Interviewer: How does a small helical binder grip a surface where a few greasy side chains lie scattered among charged groups and loop backbone? That is the problem posed by our target, a cupin type-2 domain-containing protein.

The target sequence is: MQVVTLKDIPDLPVEGAAVPIEGYTGQVARSRQTIIQPGDSENYNCSVVNFSQGCTTGWHTHNCDQILVVVSGSGMVANEHEEKEINVGDVVQIKAGERHWHGAKADTTMGHITITLVGSQATWG

The starting minibinder, 65 residues long, is: QLLTNAELRRLARELMREMASMPPDEARRLMLEFYRFVREQFEARGESEEEARRFMAQVQALSDD

Computed backbone of the complex, before any changes:
């Protein structure tokens, strides 16, 4: 059993490109705080993903369900049918195969816990 | 037999492309085997557990948002 205090976890830059949502500019700037170290759970990945102001993931899908728990700032989540604001305390379920994007609003940052299955993969576009 | 970090990253990307179309249980097992392989590589290279964990966290970030 472990107890993890989020503010004590190093926030490390994430390299690599996400496809920006049209209307957002610049490189997507994200960082992560690893809650469950890779390999320490046979079942779950768990991290905080932190978005700099106005940054988003771009459109993508996952082969497994994804859970987001907003812990700081405010953001947006969207699928092909709707867009919703998300704020601290909101929980988002994104289903396997559901094409979506999410990130920070234009005037704020956003941080969320992400919970996925070990072996979950994203496909961009 | 020892791989560099660049070679391990290439292997990770190749495995992740294949995992995207696998059944979840197979993808999970393969990912766990890859993490074990990475830890073994870092140990054999004389590098710390913390360095291995940081590398594996970078790999995980490629598939997770």
């Amino acid at each position: 059993m472990q107890v993890v205090t989020l503010k004590d976890i190093p926030d490390l830059p994430v390299e690599g490109a996400a496809v920006p949502i049209e209307g957002y500019t610049g490189q997507v700037a994200r960082s992560r705080q690893t809650i469950i170290q890779p390999g320490d759970s046979e079942n779950y990945n768990c991290s905080v993903v932190n978005f700099s102001q106005g940054c988003t993931t771009g459109w993508h899908t996952h082969n497994c369900d994804q859970i987001l728990v907003v812990v700081s700032g405010s953001g947006m989540v969207a699928n092909e049918h709707e867009e919703k604001e998300i704020n601290v305390g909101d929980v988002v379920q994104i289903k396997a195969g559901e094409r979506h994007w999410h990130g920070a609003k234009a005037d704020t940052t956003m941080g969320h816990i992400t919970i996925t299955l070990v072996g979950s993969q994203a496909t961009w576009g | 037999q020892l791989l560099t970090n660049a070679e391990l990253r290439r292997l990770a990307r190749e495995l992740m492309r294949e995992m995207a179309s696998m059944p979840p249980d197979e993808a999970r097992r393969l990912m766990l085997e890859f993490y074990r392989f990475v830890r073994e590589q870092f140990e054999a290279r004389g590098e710390s557990e913390e360095e291995a964990r940081r590398f594996m966290a970078q790999v995980q970030a490629l598939s997770d948002d």

Designer: It has to combine nonpolar contact with well-placed hydrogen bonds. All the structures and outcomes we discuss are computed predictions, not measurements.

Interviewer: What does the mutation A20Y do in helix 1?

Designer: It is expected to reduce affinity. Alanine only grazes the target's Asn63, Gln121 and Thr123, while tyrosine lies against them. However, the binder's Gln60 and Asp65 lose hydrogen bonds, which may outweigh that gain.

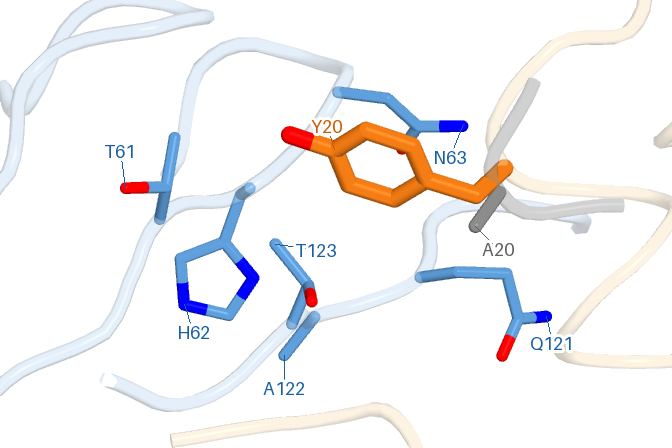
A20Y, with the old side chain in gray, the new in orange, and target residues including Asn63, Gln121 and Thr123 in blue. Each close-up shows one of several predicted models, with close polar atoms joined by dashes; some don't hold up in repeat predictions, and the text doesn't count them.

Interviewer: And S63M+D64N, in helix 3?

Designer: The pair scores below the start. Methionine trades serine's hydrogen bond to target Ser120 for contact with Gly119 and a backbone bond to Ala122. Asparagine leaves aspartate's salt bridge partner, target Arg32, for Thr116 and Ser120. Neither mutation can be blamed alone.

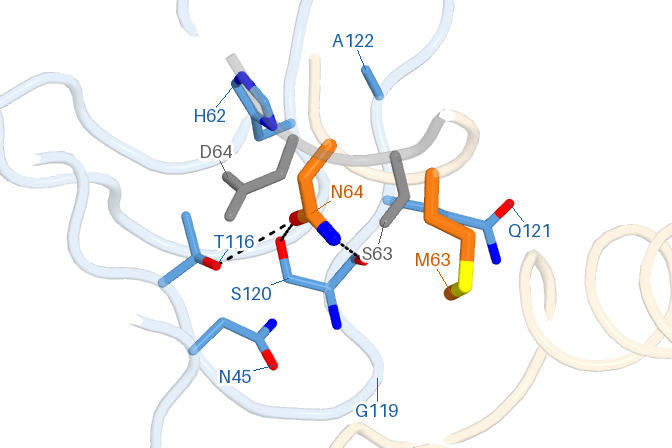
S63M+D64N beside target Thr116, Gly119, Ser120 and Ala122.

Interviewer: What about D65G, at the binder's tail?

Designer: Predicted binding is essentially unchanged. Aspartate's hydrogen bonds to target His60, His62, Gln66 and His102 give way to a backbone bond to Arg30, suggesting they add little overall.

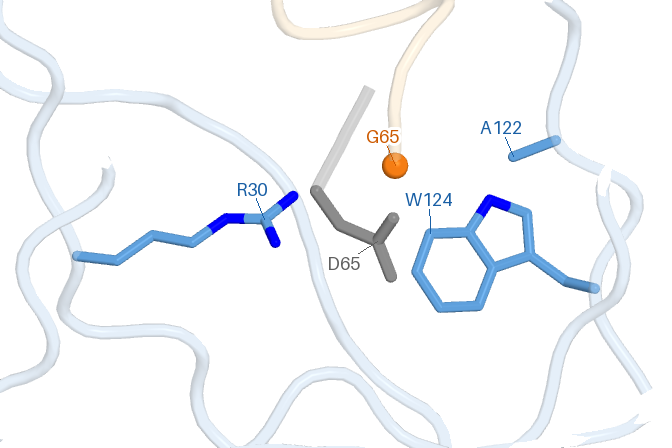
D65G near target Arg30 and Trp124, with the old binder superimposed on the new pose.

Interviewer: How does E51A fare?

Designer: It scores level with the start. Neither side chain at this helix 3 position keeps in contact with the target, and the mutation is not retained.

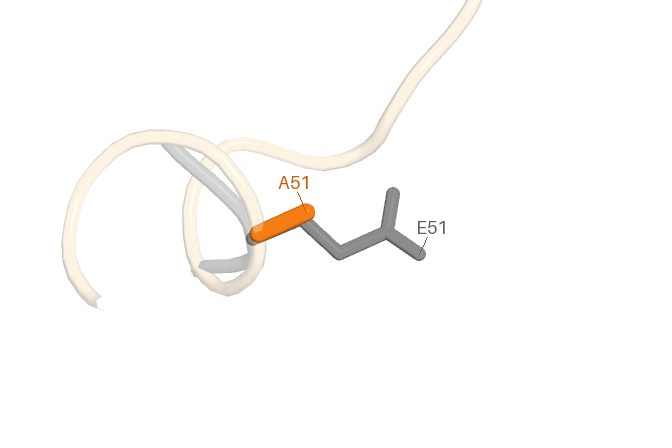
E51A, with no target residue near enough to show.

Interviewer: What happens with Q60M+S63M?

Designer: It is predicted to destabilize the complex. The binder's Met60 still touches target Pro38 and Asn45 but lacks glutamine's hydrogen bonds to Arg32 and Asn45. Binder position 63 again swaps its bond to target Ser120 for one to Ala122. Lost polar contacts may be the cost, though neither mutation is isolated.

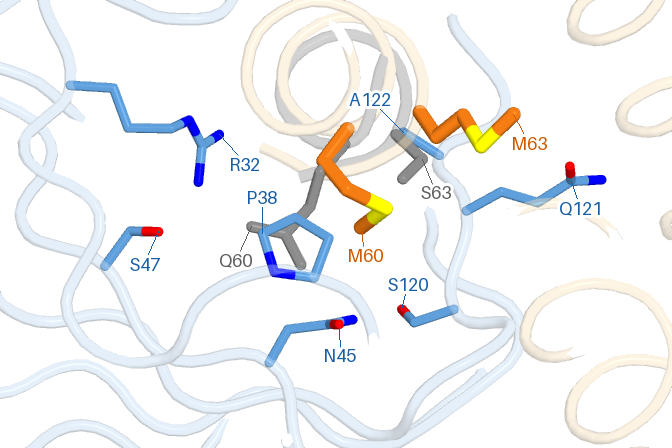
Q60M+S63M with target Arg32, Pro38, Asn45 and Ala122.

Interviewer: And A57H, also in helix 3?

Designer: Predicted binding is sharply reduced. Alanine just brushes target Thr34 and Pro38, whereas histidine meets Leu12 and Arg32 and hydrogen-bonds to Thr34. Those added contacts don't explain the drop; perhaps a larger polar group is costly to bury here.

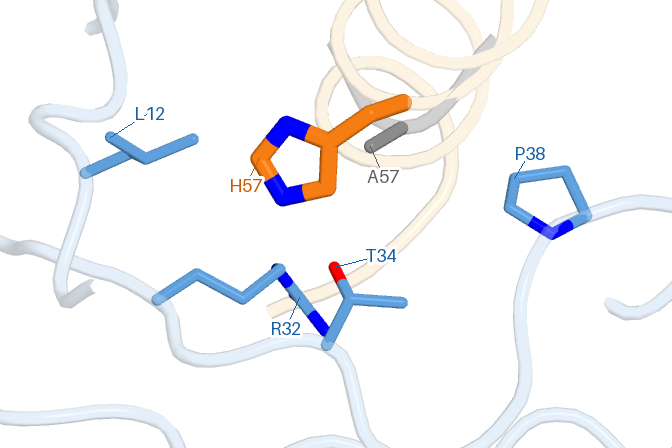
A57H among target Leu12, Arg32, Thr34 and Pro38.

Interviewer: What comes of P24L+D64N?

Designer: It is expected to enhance affinity, and becomes the running best. In helix 2, proline has no lasting contact, but leucine rests against target Asn63 and Ser120. Asparagine drops the salt bridge to target Arg32 and bonds to Thr116, while the binder's Asp65 takes over that bridge. Leucine's added surface plausibly helps, but the credit belongs to the pair.

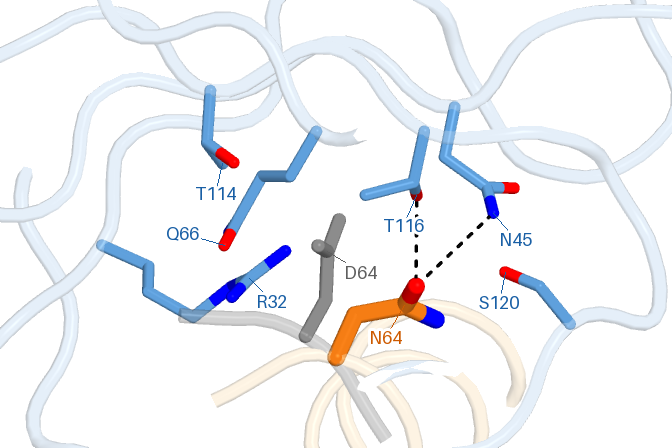
D64N with target Arg32, Asn45, Thr116 and Ser120.

Interviewer: What does D65G do on this background?

Designer: Predicted binding is improved, so glycine is carried forward. Aspartate's salt bridges to target Arg30 and Arg32 are replaced by a backbone bond to Arg30, and the binder's Met16 gains one to target Gln121. A flexible tail may settle more easily here. The same mutation is neutral on the starting design, so context matters.

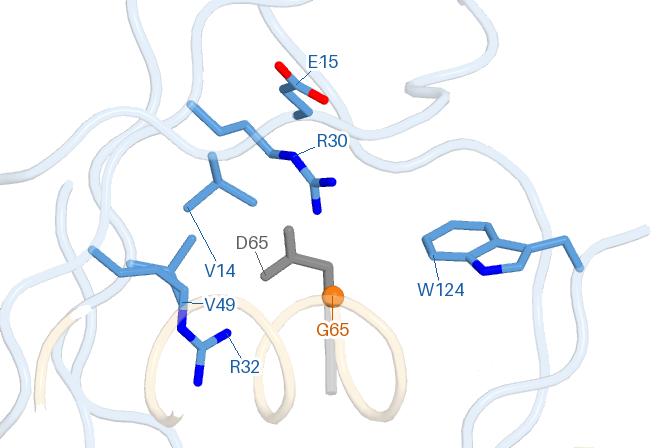
D65G near target Val14, Arg30 and Arg32.

Interviewer: And S63M by itself?

Designer: It is predicted to stabilize the complex, and joins the running best. The backbone bond to target Ala122 stays, and methionine adds contact with Gly119 and Gln121. Glycine leaves its backbone exposed, which a flexible nonpolar chain may cover well. The earlier pairs containing S63M differ in both partner and background, so the benefit seems conditional.

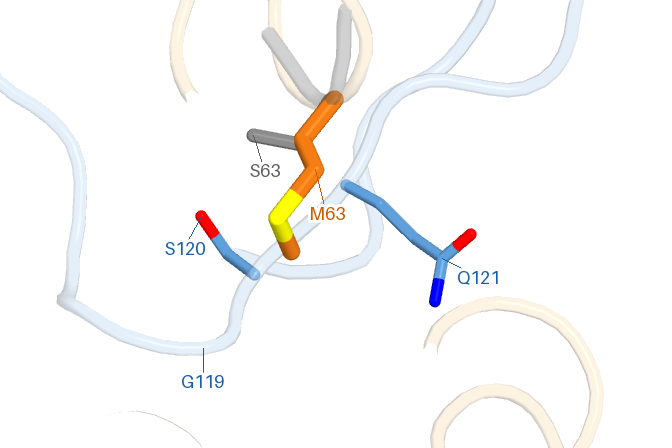
S63M alongside target Gly119, Ser120 and Gln121.

Interviewer: How about R53Y, in helix 3?

Designer: Predicted binding is about the same. Both side chains lean on target Gln37, and tyrosine's extra hydrogen bond to Asp40 brings no evident benefit. Arginine stays.

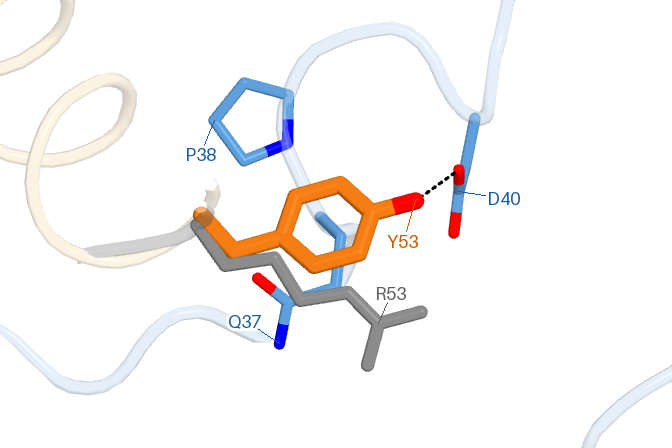
R53Y beside target Gln37, Pro38 and Asp40.

Interviewer: And the same substitution in helix 2, R28Y?

Designer: It scores far below the running best. Arginine lies against target Val118, but the variant cannot be placed reliably, so its contacts are unknown. A rigid ring may not fit where a flexible chain does.

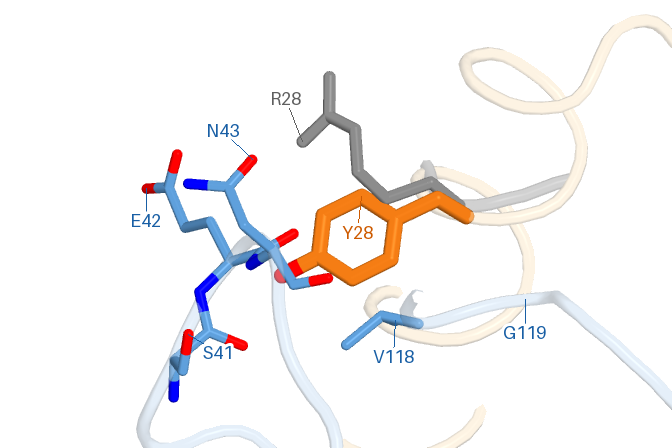
R28Y superimposed on the earlier design's pose, near target Glu42 and Val118.

Interviewer: What does the round with L24I+A57E show?

Designer: Predicted binding is reduced. Isoleucine keeps leucine's contact with target Cys64 but shifts from Asn63 and Ser120 to Leu117 and Gly119. Glutamate hydrogen-bonds to target Thr34, which alanine only skims. That echoes A57H, although either mutation could be responsible.

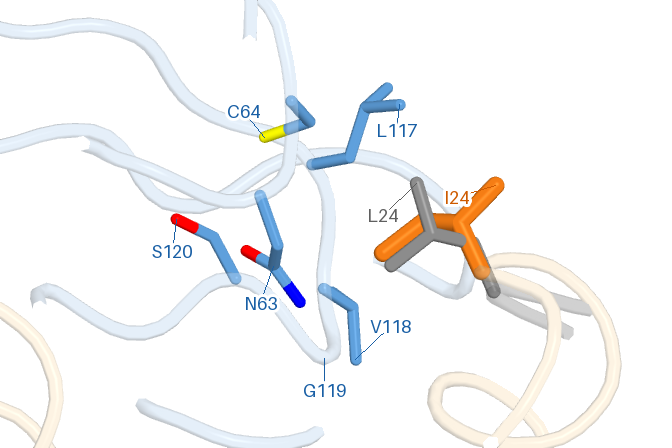
L24I with target Asn63, Cys64, Leu117, Gly119 and Ser120.

Interviewer: What about M63F?

Designer: It scores roughly level with the running best, which keeps methionine. Phenylalanine preserves the contact with target Gln121 and the backbone bond to Ala122, though it lets go of Gly119. The position seems to accept either large nonpolar group.

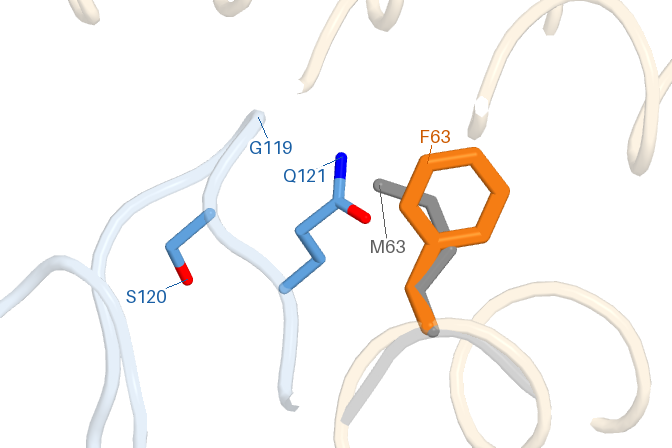
M63F next to target Gly119, Ser120 and Gln121.

Interviewer: And A61V+N64D?

Designer: That is expected to reduce affinity greatly. Valine adds target Ile21 to alanine's contacts with Val14 and Arg32. Aspartate loses asparagine's bond to target Asn45 while gaining His62 and Thr116. The binder's Leu24 and Ala27 also lose contact with target Ser120 and Gly119, respectively. Extra bulk or buried charge might shift the binder, but this round can't separate them.

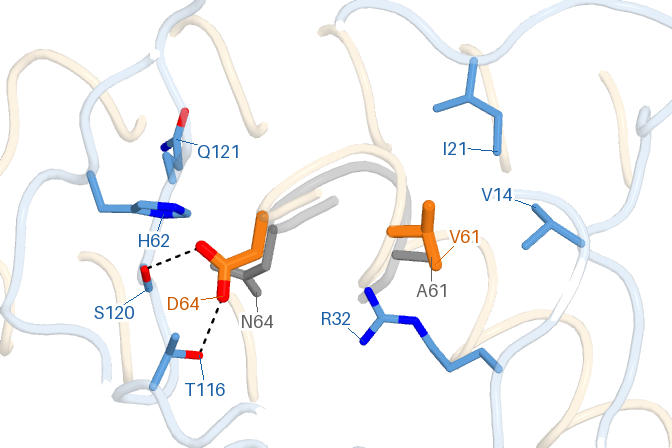
A61V+N64D among target Val14, Ile21, Arg32, His62 and Thr116.

Interviewer: How does N64Y compare?

Designer: It scores below the running best. Tyrosine still hydrogen-bonds to target Asn45 but loses asparagine's bonds to the side chain and backbone of Ser120. A compact amide appears better suited to linking those residues.

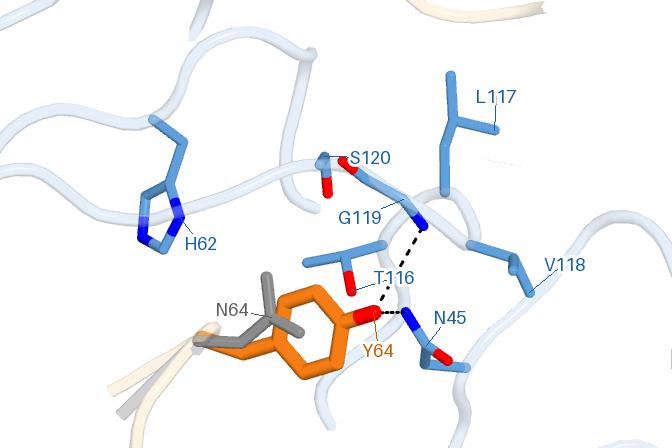
N64Y with target Asn45, Thr116 and Ser120.

Interviewer: What happens with L32A, in helix 2?

Designer: It is predicted to destabilize the complex. Leucine nestles against target Glu42 and Val118, while alanine holds neither, so the likely cost is lost nonpolar contact.

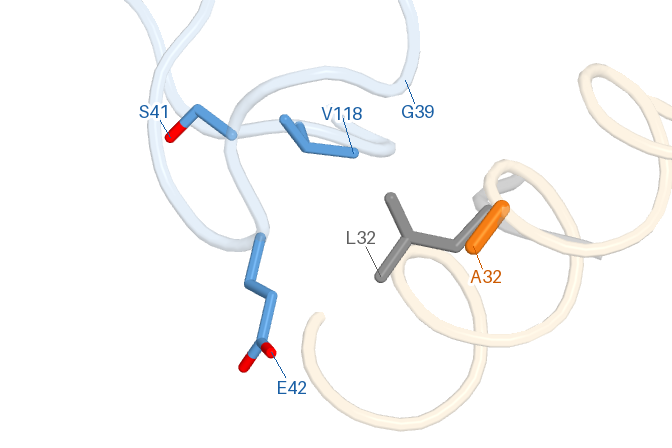
L32A near target Glu42 and Val118.

Interviewer: And L32M+Y35L?

Designer: Predicted binding is reduced. Methionine keeps leucine's partners and adds target Gly39 and Ser41. At binder position 35, leucine touches only target Pro38, whereas tyrosine spans Pro38 and Gly39. A flat ring may cover that loop better, but the two effects aren't separated.

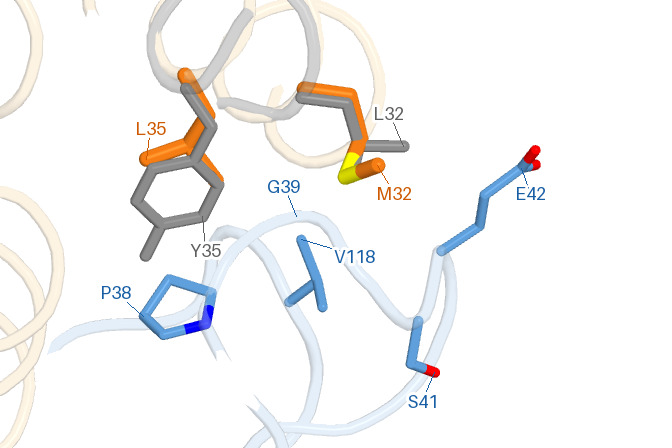
L32M+Y35L beside target Pro38, Gly39, Glu42 and Val118.

Interviewer: Which design comes out best overall?

Designer: The one carrying P24L+S63M+D64N+D65G. It scores far above the start, and its interface is predicted with confidence.

Its sequence is: QLLTNAELRRLARELMREMASMPLDEARRLMLEFYRFVREQFEARGESEEEARRFMAQVQALMNG

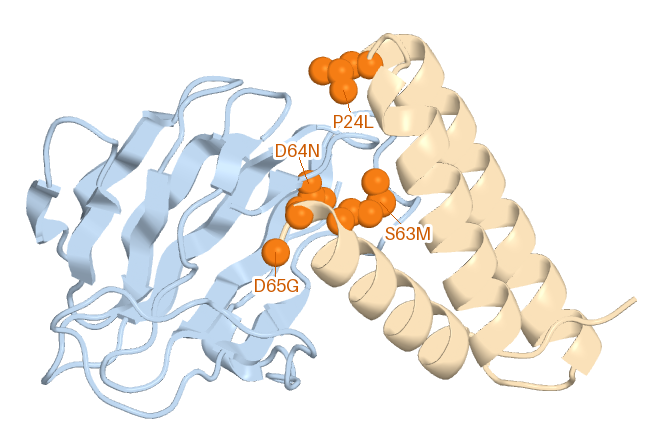
The whole final complex, with the target pale blue, the binder pale orange, and side chains that differ from the start as orange spheres.

Interviewer: So what does this target want from a binder?

Designer: The predictions favor nonpolar cover for the target loop from Val118 to Gln121. The binder supplies it through Leu24, Ala27, Met31 and Leu32, with methionine or phenylalanine at position 63. Its Arg28 also lies along target Val118, and its Tyr35 and Met56 cover target Pro38.

Around target Asn45, they favor amides: the binder's Gln60 and Asn64 both hydrogen-bond there, and the latter also holds target Ser120. Glycine suits the binder's tail in this setting, and alanine looks safest at its positions 57 and 61, although the evidence for 61, like that for 24, 35 and 60, comes only from paired mutations.

They disfavor tyrosine at binder positions 28 and 64, a large polar side chain at 57, and trimming 32 to alanine. Extra contacts alone don't ensure better predicted binding, and a mutation that does nothing on one background can help on another.